Side-chain replacements in a nanobody directed at a Rap1a immunity domain

The target was a Rap1a immunity protein domain-containing protein from Pseudomonadota. The site addressed on it was a largely helical surface, bordered by a short loop, in which hydrophobic side chains lay among charged ones.

Target sequence: MRQYILAILLSVLSAMSIAREAPAAAEKRDWIFSGFELIEALEGRSGDGMSGEAGRIVSNARAIAYIAGVADAASGARWCGAGNVLRHELVDRVYTYLRSLASDRLKGSASSLVVEGLAEAFPCRAN

Starting nanobody sequence: EVQLLESGGGEVQPGGSLRLSCAASGFTLSEYIMSWYRQAPGKQREWVSHIFIKGITSYAESVKGRFTISRDNAKNTLYLQMSSLRAEDTAVYYCARLLGIFLLENAVWGQGTLVTVKP

Predicted complex (target, then binder):
Amino acid sequence: MRQYILAILLSVLSAMSIAREAPAAAEKRDWIFSGFELIEALEGRSGDGMSGEAGRIVSNARAIAYIAGVADAASGARWCGAGNVLRHELVDRVYTYLRSLASDRLKGSASSLVVEGLAEAFPCRAN
Amino acid sequence: EVQLLESGGGEVQPGGSLRLSCAASGFTLSEYIMSWYRQAPGKQREWVSHIFIKGITSYAESVKGRFTISRDNAKNTLYLQMSSLRAEDTAVYYCARLLGIFLLENAVWGQGTLVTVKP
């Protein structure tokens, strides 16, 4: 478990708005891409070079914003009912969906997995 | 010192009810997101319910309609009323104080209380 979390942190650089000048960062991208990275960020383990409580809070806020952004982009096409869904409901359903997935699935694109979770929770249909 | 102490767990038959309590000390629980999590043997800890600072509540789909989270600010105590219990609800239940939704790295956890739903 701890090795798994450390391996994710070592293999992926979290997105920073100033990433082009980030010191000691991995040479790869610095934004959330995989389901693993999204879970790590949401749980507070992707602090973008900030340490301590502030870093954990920033990590969490980035993940929430990521989920909301994907939800906005996919609204009406892949999931429906946006006018009746609060932000925490998006996060609740996405988090629960991601935590139900096998590890192989979490290697995939976070945005695709977010849409899958939202489509399952809030399908586009007449009711 | 910040502490959370769960109580109210026990054995119950399917369809039965239990009320879990989580007494908070060292902080005012209504100033934080308070949550219930559970962990069944051999499984990862999973989210059950939140109550947000303004009193809005949310629930995992597997417990929605059967469990109710609430708080008593005068007693600084969080509750989980569980009804229509099923075998799959068997787990150690934890209360948690969060600074952000699912922000587990700085969560404060209780010691847990065991709920066993007999087959």
């Amino acid at each position: 478990m701890r090795q798994y979390i450390l391996a994710i942190l070592l293999s992926v650089l979290s997105a920073m708005s100033i990433a082009r000048e980030a010191p000691a960062a991995a040479e790869k991208r610095d934004w959330i891409f995989s389901g693993f990275e999204l879970i790590e960020a949401l749980e507070g383990r992707s602090g973008d070079g900030m340490s301590g409580e502030a870093g954990r809070i920033v990590s969490n806020a980035r993940a929430i914003a990521y989920i909301a952004g994907v939800a906005d982009a996919a609204s009406g096409a892949r999931w429906c009912g946006a006018g009746n869904v609060l932000r925490h409901e998006l996060v609740d359903r996405v988090y629960t969906y991601l935590r139900s997935l096998a590890s192989d699935r979490l290697k995939g694109s976070a945005s695709s997995l977010v849409v899958e979770g939202l489509a399952e929770a809030f399908p586009c249909r007449a009711n | 010192e910040v502490q959370l102490l769960e109580s109210g767990g026990g054995e119950v038959q399917p369809g039965g009810s239990l009320r879990l309590s989580c007494a908070a000390s060292g902080f005012t629980l209504s100033e934080y997101i308070m949550s219930w999590y559970r962990q069944a043997p051999g499984k990862q800890r999973e989210w059950v319910s939140h109550i947000f600072i303004k009193g809005i509540t949310s629930y995992a789909e597997s417990v929605k309609g059967r469990f109710t989270i609430s708080r008593d600010n005068a007693k600084n105590t969080l509750y989980l009323q569980m009804s229509s219990l099923r075998a799959e609800d068997t787990a150690v239940y934890y209360c948690a104080r969060l600074l952000g939704i699912f922000l587990l790295e700085n969560a404060v956890w209780g010691q847990g209380t065991l709920v066993t739903v007999k087959p």

Residues were numbered sequentially along each chain, not by an antibody scheme. Nothing was measured: the structures were predicted, and every effect on binding was judged computationally from the modelled interface. Each variant was made from, and compared with, the best design so far, termed the template.

In the starting model, the nanobody's CDR3 loop made most of the contacts. From CDR2, F52 and I56 rested against target H88, and S58 reached target D92. In the framework, W47 lay on target D92, Q44 formed a hydrogen bond to target R99, and E61 formed a salt bridge with target R93.

The first replacement, F102W, enlarged a CDR3 ring that sat among target L42, V91, D92 and Y95. The variant scored far below the template and could not be placed on the target with confidence. The recess between these residues probably had too little room for an indole.

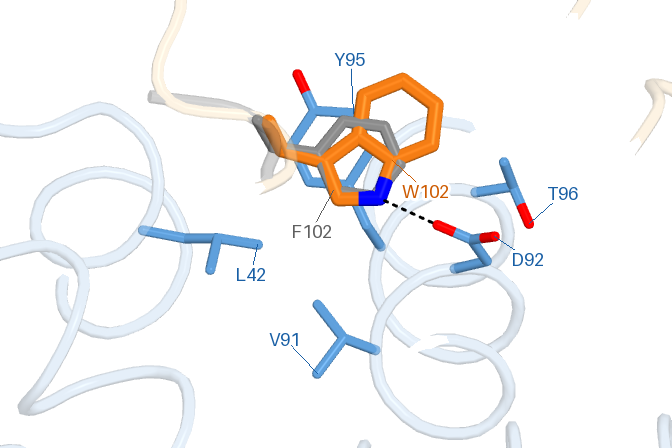
Binder replacement F102W, with the old side chain in gray, the new one in orange, and target L42, V91, D92, Y95 and T96 in blue. Only one of the repeated predictions is pictured each time, with dashes for its possible hydrogen bonds; the text follows the consensus of the predictions, so the two can differ.

G100S added a small polar side chain where CDR3 only grazed target N60. It was expected to hurt binding severely, and no reliable complex emerged. So slight a contact did not explain the result; glycine may have allowed a backbone turn or a close approach that serine could not.

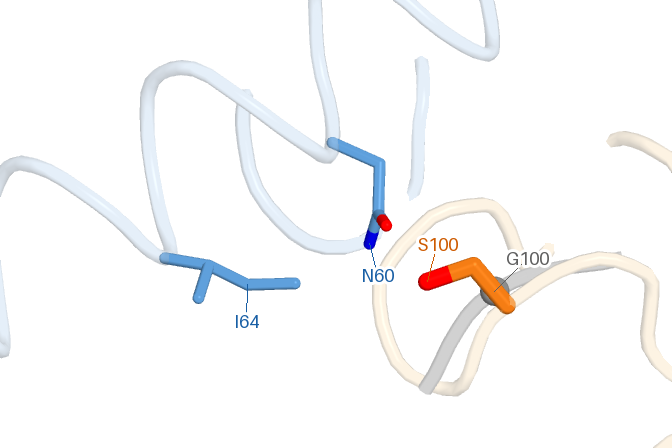
G100S laid onto the template's pose, beside target N60 and I64.

At the neighbouring CDR3 position, L99P exchanged a leucine resting on target E53 for proline. This design scored well below the template, with its binding mode unresolved. The leucine's reach toward the target helix was likely missed, and proline may also have strained the base of the loop.

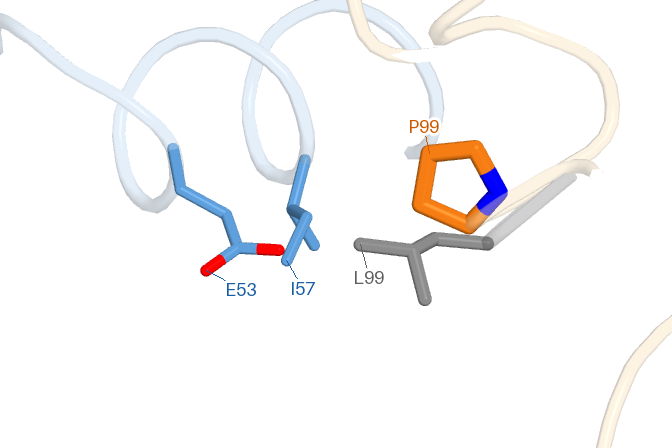
L99P superimposed on the template's pose, with target E53 and I57.

Binder L103, also in CDR3, lay against target R56, I57 and N60, and L103F made it aromatic. The variant scored below the template, and its placement was uncertain. Phenylalanine preserved the hydrophobic character, but its broad, flat ring presumably fitted this stretch of helix less well.

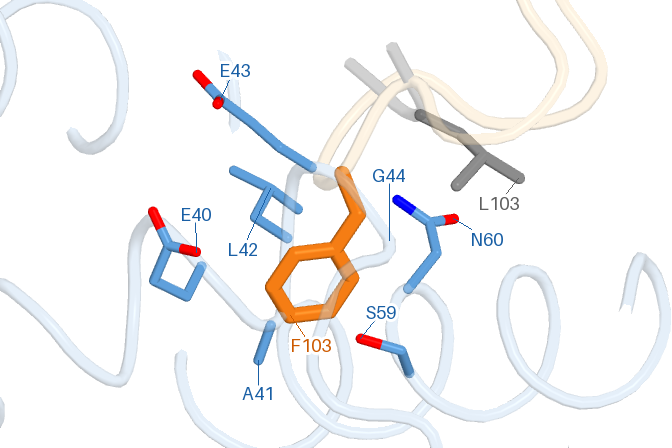
L103F laid onto the template's pose, near target L42, E43, G44 and N60.

In CDR2, S58G removed the serine side chain from a position that formed a hydrogen bond with target D92. The change was expected to hurt greatly and left no dependable model of the complex. A hydroxyl is a good partner for a carboxylate, and it may have mattered here because binder W47 and F102 partly covered the same aspartate. Added backbone flexibility could also have contributed.

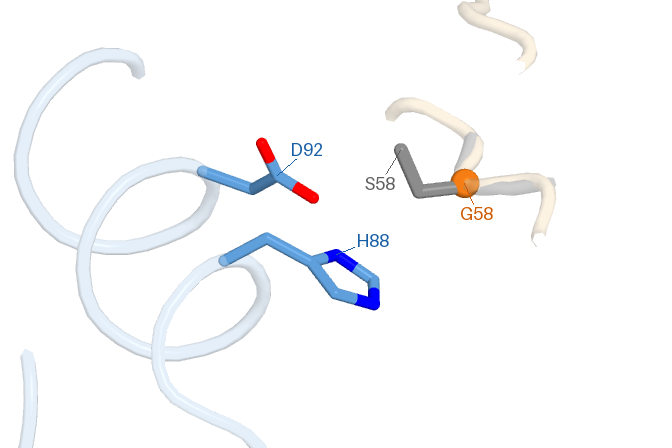
S58G overlaid on the template's pose, with target H88 and D92.

L99H put an imidazole in place of the leucine that touched target E53. It scored far below the template, and its contacts could not be assigned. Although histidine can pair with glutamate, the position seemed to depend more on nonpolar packing along the glutamate's carbon chain.

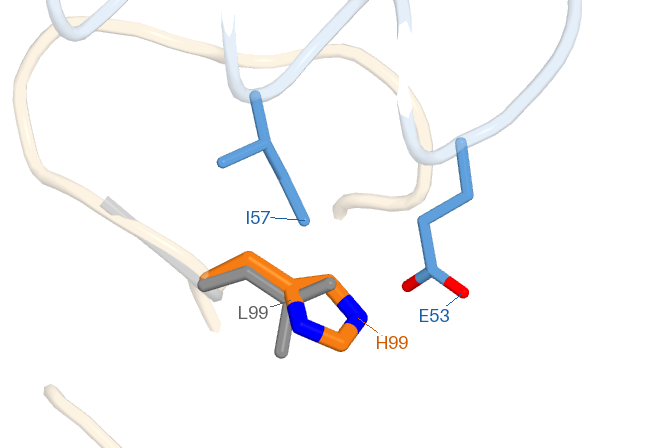
L99H laid onto the template's pose, facing target E53 and I57.

L103I substituted an isomer for the leucine lying on target R56, I57 and N60. The replacement was expected to hurt badly, and the nanobody found no well-defined position. Because size and hydrophobicity were retained, shape was the likely cause: isoleucine branches next to the backbone, whereas leucine branches one carbon farther out.

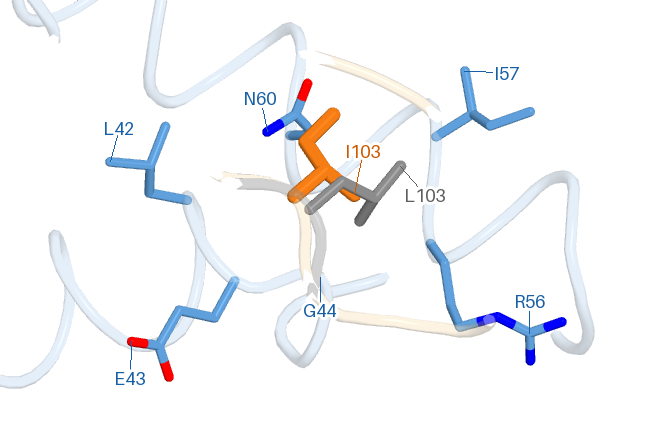
L103I superimposed on the template's pose, with target residues including R56, I57 and N60.

In CDR3, L104 leaned on target E43 and shared a main-chain hydrogen bond with it. L104K, which introduced a positive charge there, scored far below the template and gave no trustworthy arrangement. Any attraction to the glutamate may have been outweighed by poorer packing or by repulsion from the nearby target R45 and R99.

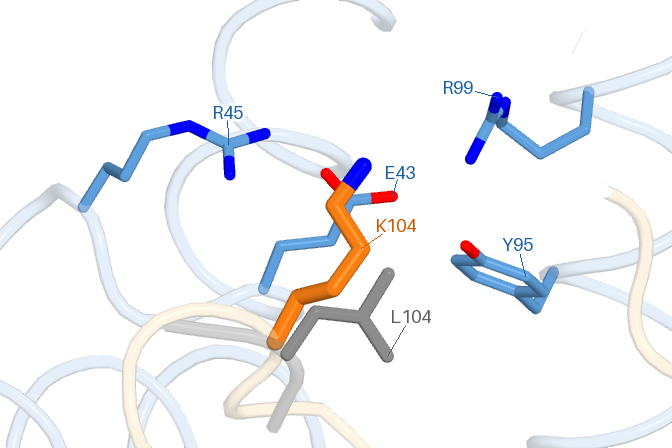
L104K overlaid on the template's pose, among target E43, R45, Y95 and R99.

With L103S, the leucine against target R56, I57 and N60 became short and polar. This was expected to hurt considerably, and the modelled complex was too uncertain to interpret. Serine probably could not cover the helical surface that leucine had occupied.

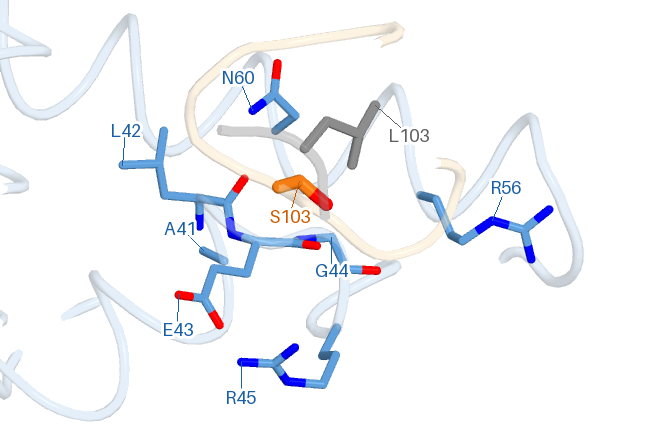
L103S laid onto the template's pose, near target L42, E43, R56 and N60.

L99I moved the branch point of the side chain that contacted target E53. The result scored far below the template, without a credible binding geometry. Taken with proline and histidine, this suggested that binder position 99 needed the particular shape of leucine as well as its hydrophobicity.

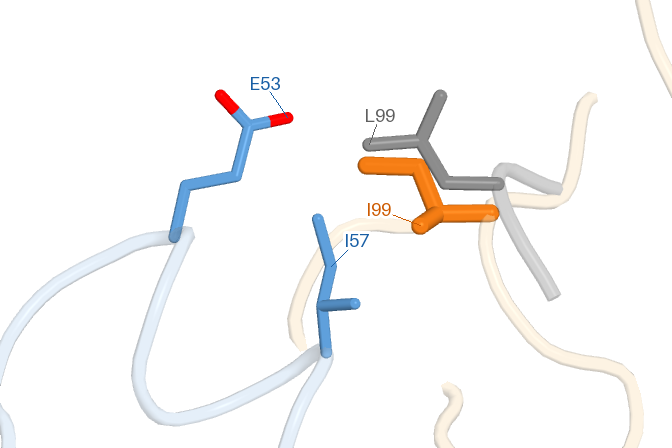
L99I superimposed on the template's pose, beside target E53 and I57.

L104P placed proline where leucine had met target E43 through both packing and a backbone hydrogen bond. Binding was expected to suffer heavily, and no clear docking was obtained. Proline has no amide hydrogen and restricts the main chain, so it plausibly disturbed the backbone pairing; like lysine, it also gave up the leucine's packing.

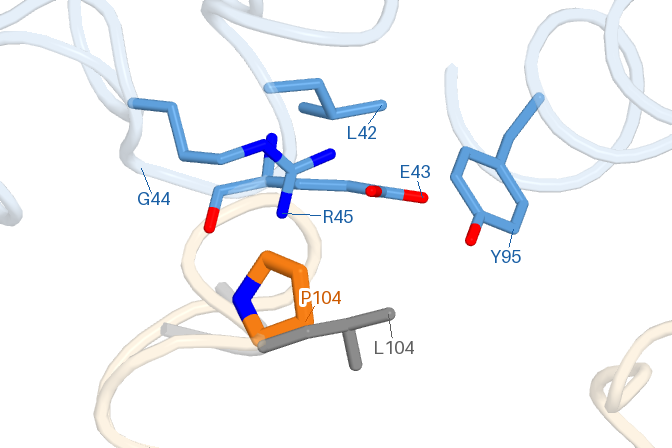
L104P overlaid on the template's pose, with target L42, E43, G44, R45 and Y95.

I101P placed proline at a CDR3 position where isoleucine touched target I64, H88 and V91 and made a backbone hydrogen bond to target N60. The variant scored far above the template and took its place. P101 kept the hydrogen bond and the contact with I64 but lost those with H88 and V91, while binder W47 gained a contact with target T96. The residue's own contacts did not account for so large a gain. More likely, proline held the loop in a conformation suited to the site.

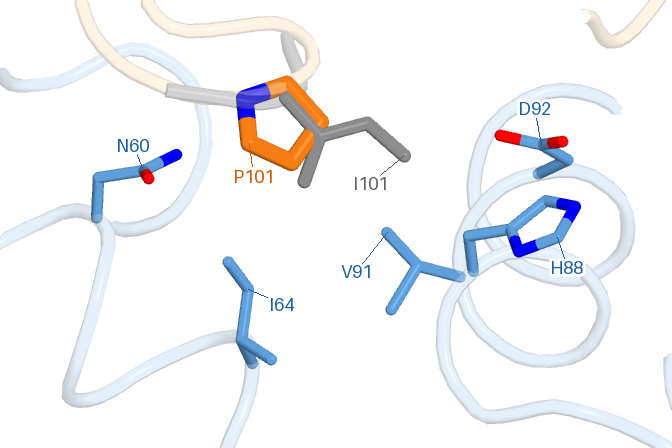
I101P with target N60, I64, H88, V91 and D92.

On the template now carrying P101, F102I exchanged the ring among target L42, V91, D92 and Y95 for a smaller aliphatic group. It was expected to hurt severely, and the nanobody could no longer be positioned reliably. As both a larger and a smaller hydrophobic residue had fared poorly, the recess appeared to be matched to a phenyl ring.

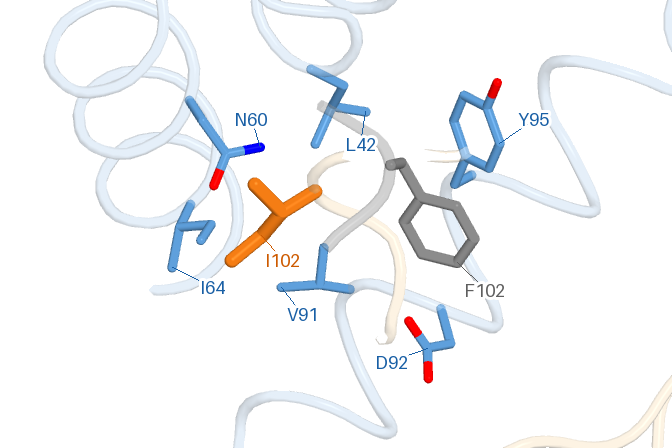
F102I surrounded by target L42, N60, I64, V91, D92 and Y95.

L103H brought a polar ring to the position where leucine met target R56, I57 and N60. This variant scored far below the template, with no settled interface. Histidine offered neither the shape nor the nonpolar surface of leucine, and both probably mattered.

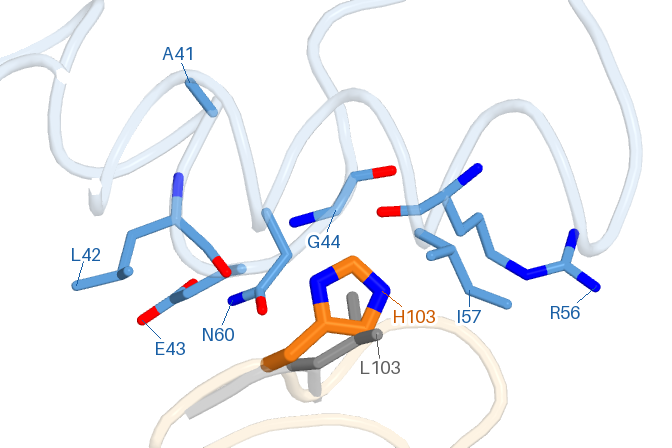
L103H laid onto the template's pose, with target residues including R56, I57 and N60.

Farther along CDR3, N106G removed a side chain that rested on target R56. The replacement was expected to help, and it joined P101 in the template. G106 scarcely reached the arginine, but the adjacent binder E105 gained a backbone hydrogen bond to it. The space or flexibility provided by glycine may have let the arginine approach the loop's main chain.

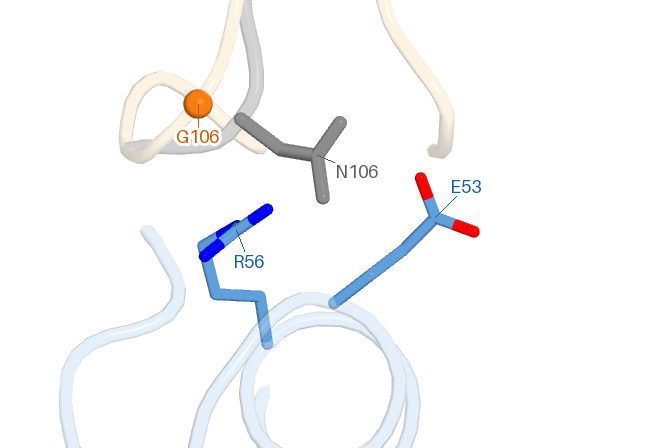
N106G beside target E53 and R56.

L103K set a long, positively charged side chain in place of the leucine on target R56, I57 and N60. It scored far below the template. The nanobody was modelled in a different orientation, with K103 close to the like charge of target R87. In the original orientation, lysine would presumably have lost the leucine's fit and faced repulsion from target R56.

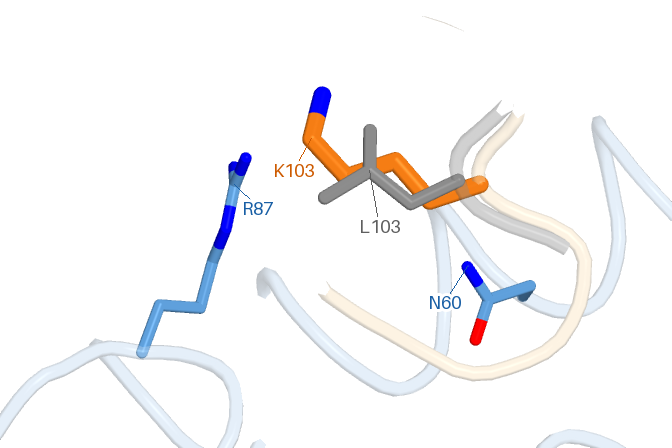
L103K with the template laid onto the variant's pose, showing target N60 and R87.

The best design overall carried I101P and N106G. It scored far above the starting nanobody, and its interface was predicted with confidence.

Final nanobody sequence: EVQLLESGGGEVQPGGSLRLSCAASGFTLSEYIMSWYRQAPGKQREWVSHIFIKGITSYAESVKGRFTISRDNAKNTLYLQMSSLRAEDTAVYYCARLLGPFLLEGAVWGQGTLVTVKP

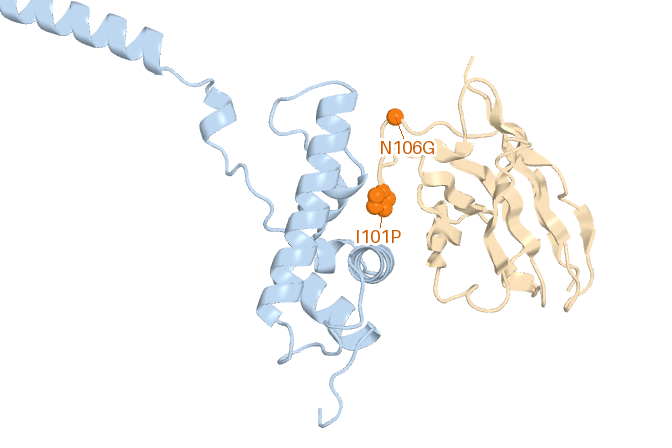
The whole final complex, with the target in pale blue, the binder in pale orange, and the I101P and N106G positions as orange spheres.

Taken together, the predictions favored a closely fitted, hydrophobic CDR3. Its key side chains were phenylalanine at 102 among target L42, V91, D92 and Y95, leucine at 103 on target R56, I57 and N60, and leucine at 99 on target E53 and I57. Binder L104 and E105 paired their backbones with target E43, and E105 added a salt bridge to target R45. Loop conformation seemed to matter as well, with glycine preferred at binder positions 100 and 106 and proline at 101. Outside CDR3, the models favored keeping S58 as a hydrogen-bonding partner for target D92. Binder Q44, W47, F52, I56 and E61 also remained in contact, although they, like E105, were never varied.

The predictions argued against resizing the ring at binder position 102, placing proline at 99 or 104, and putting polar or positively charged residues in place of the interface leucines. Even isoleucine was disfavored at 99 and 103, which suggested that this surface selected for side-chain shape as much as for hydrophobicity.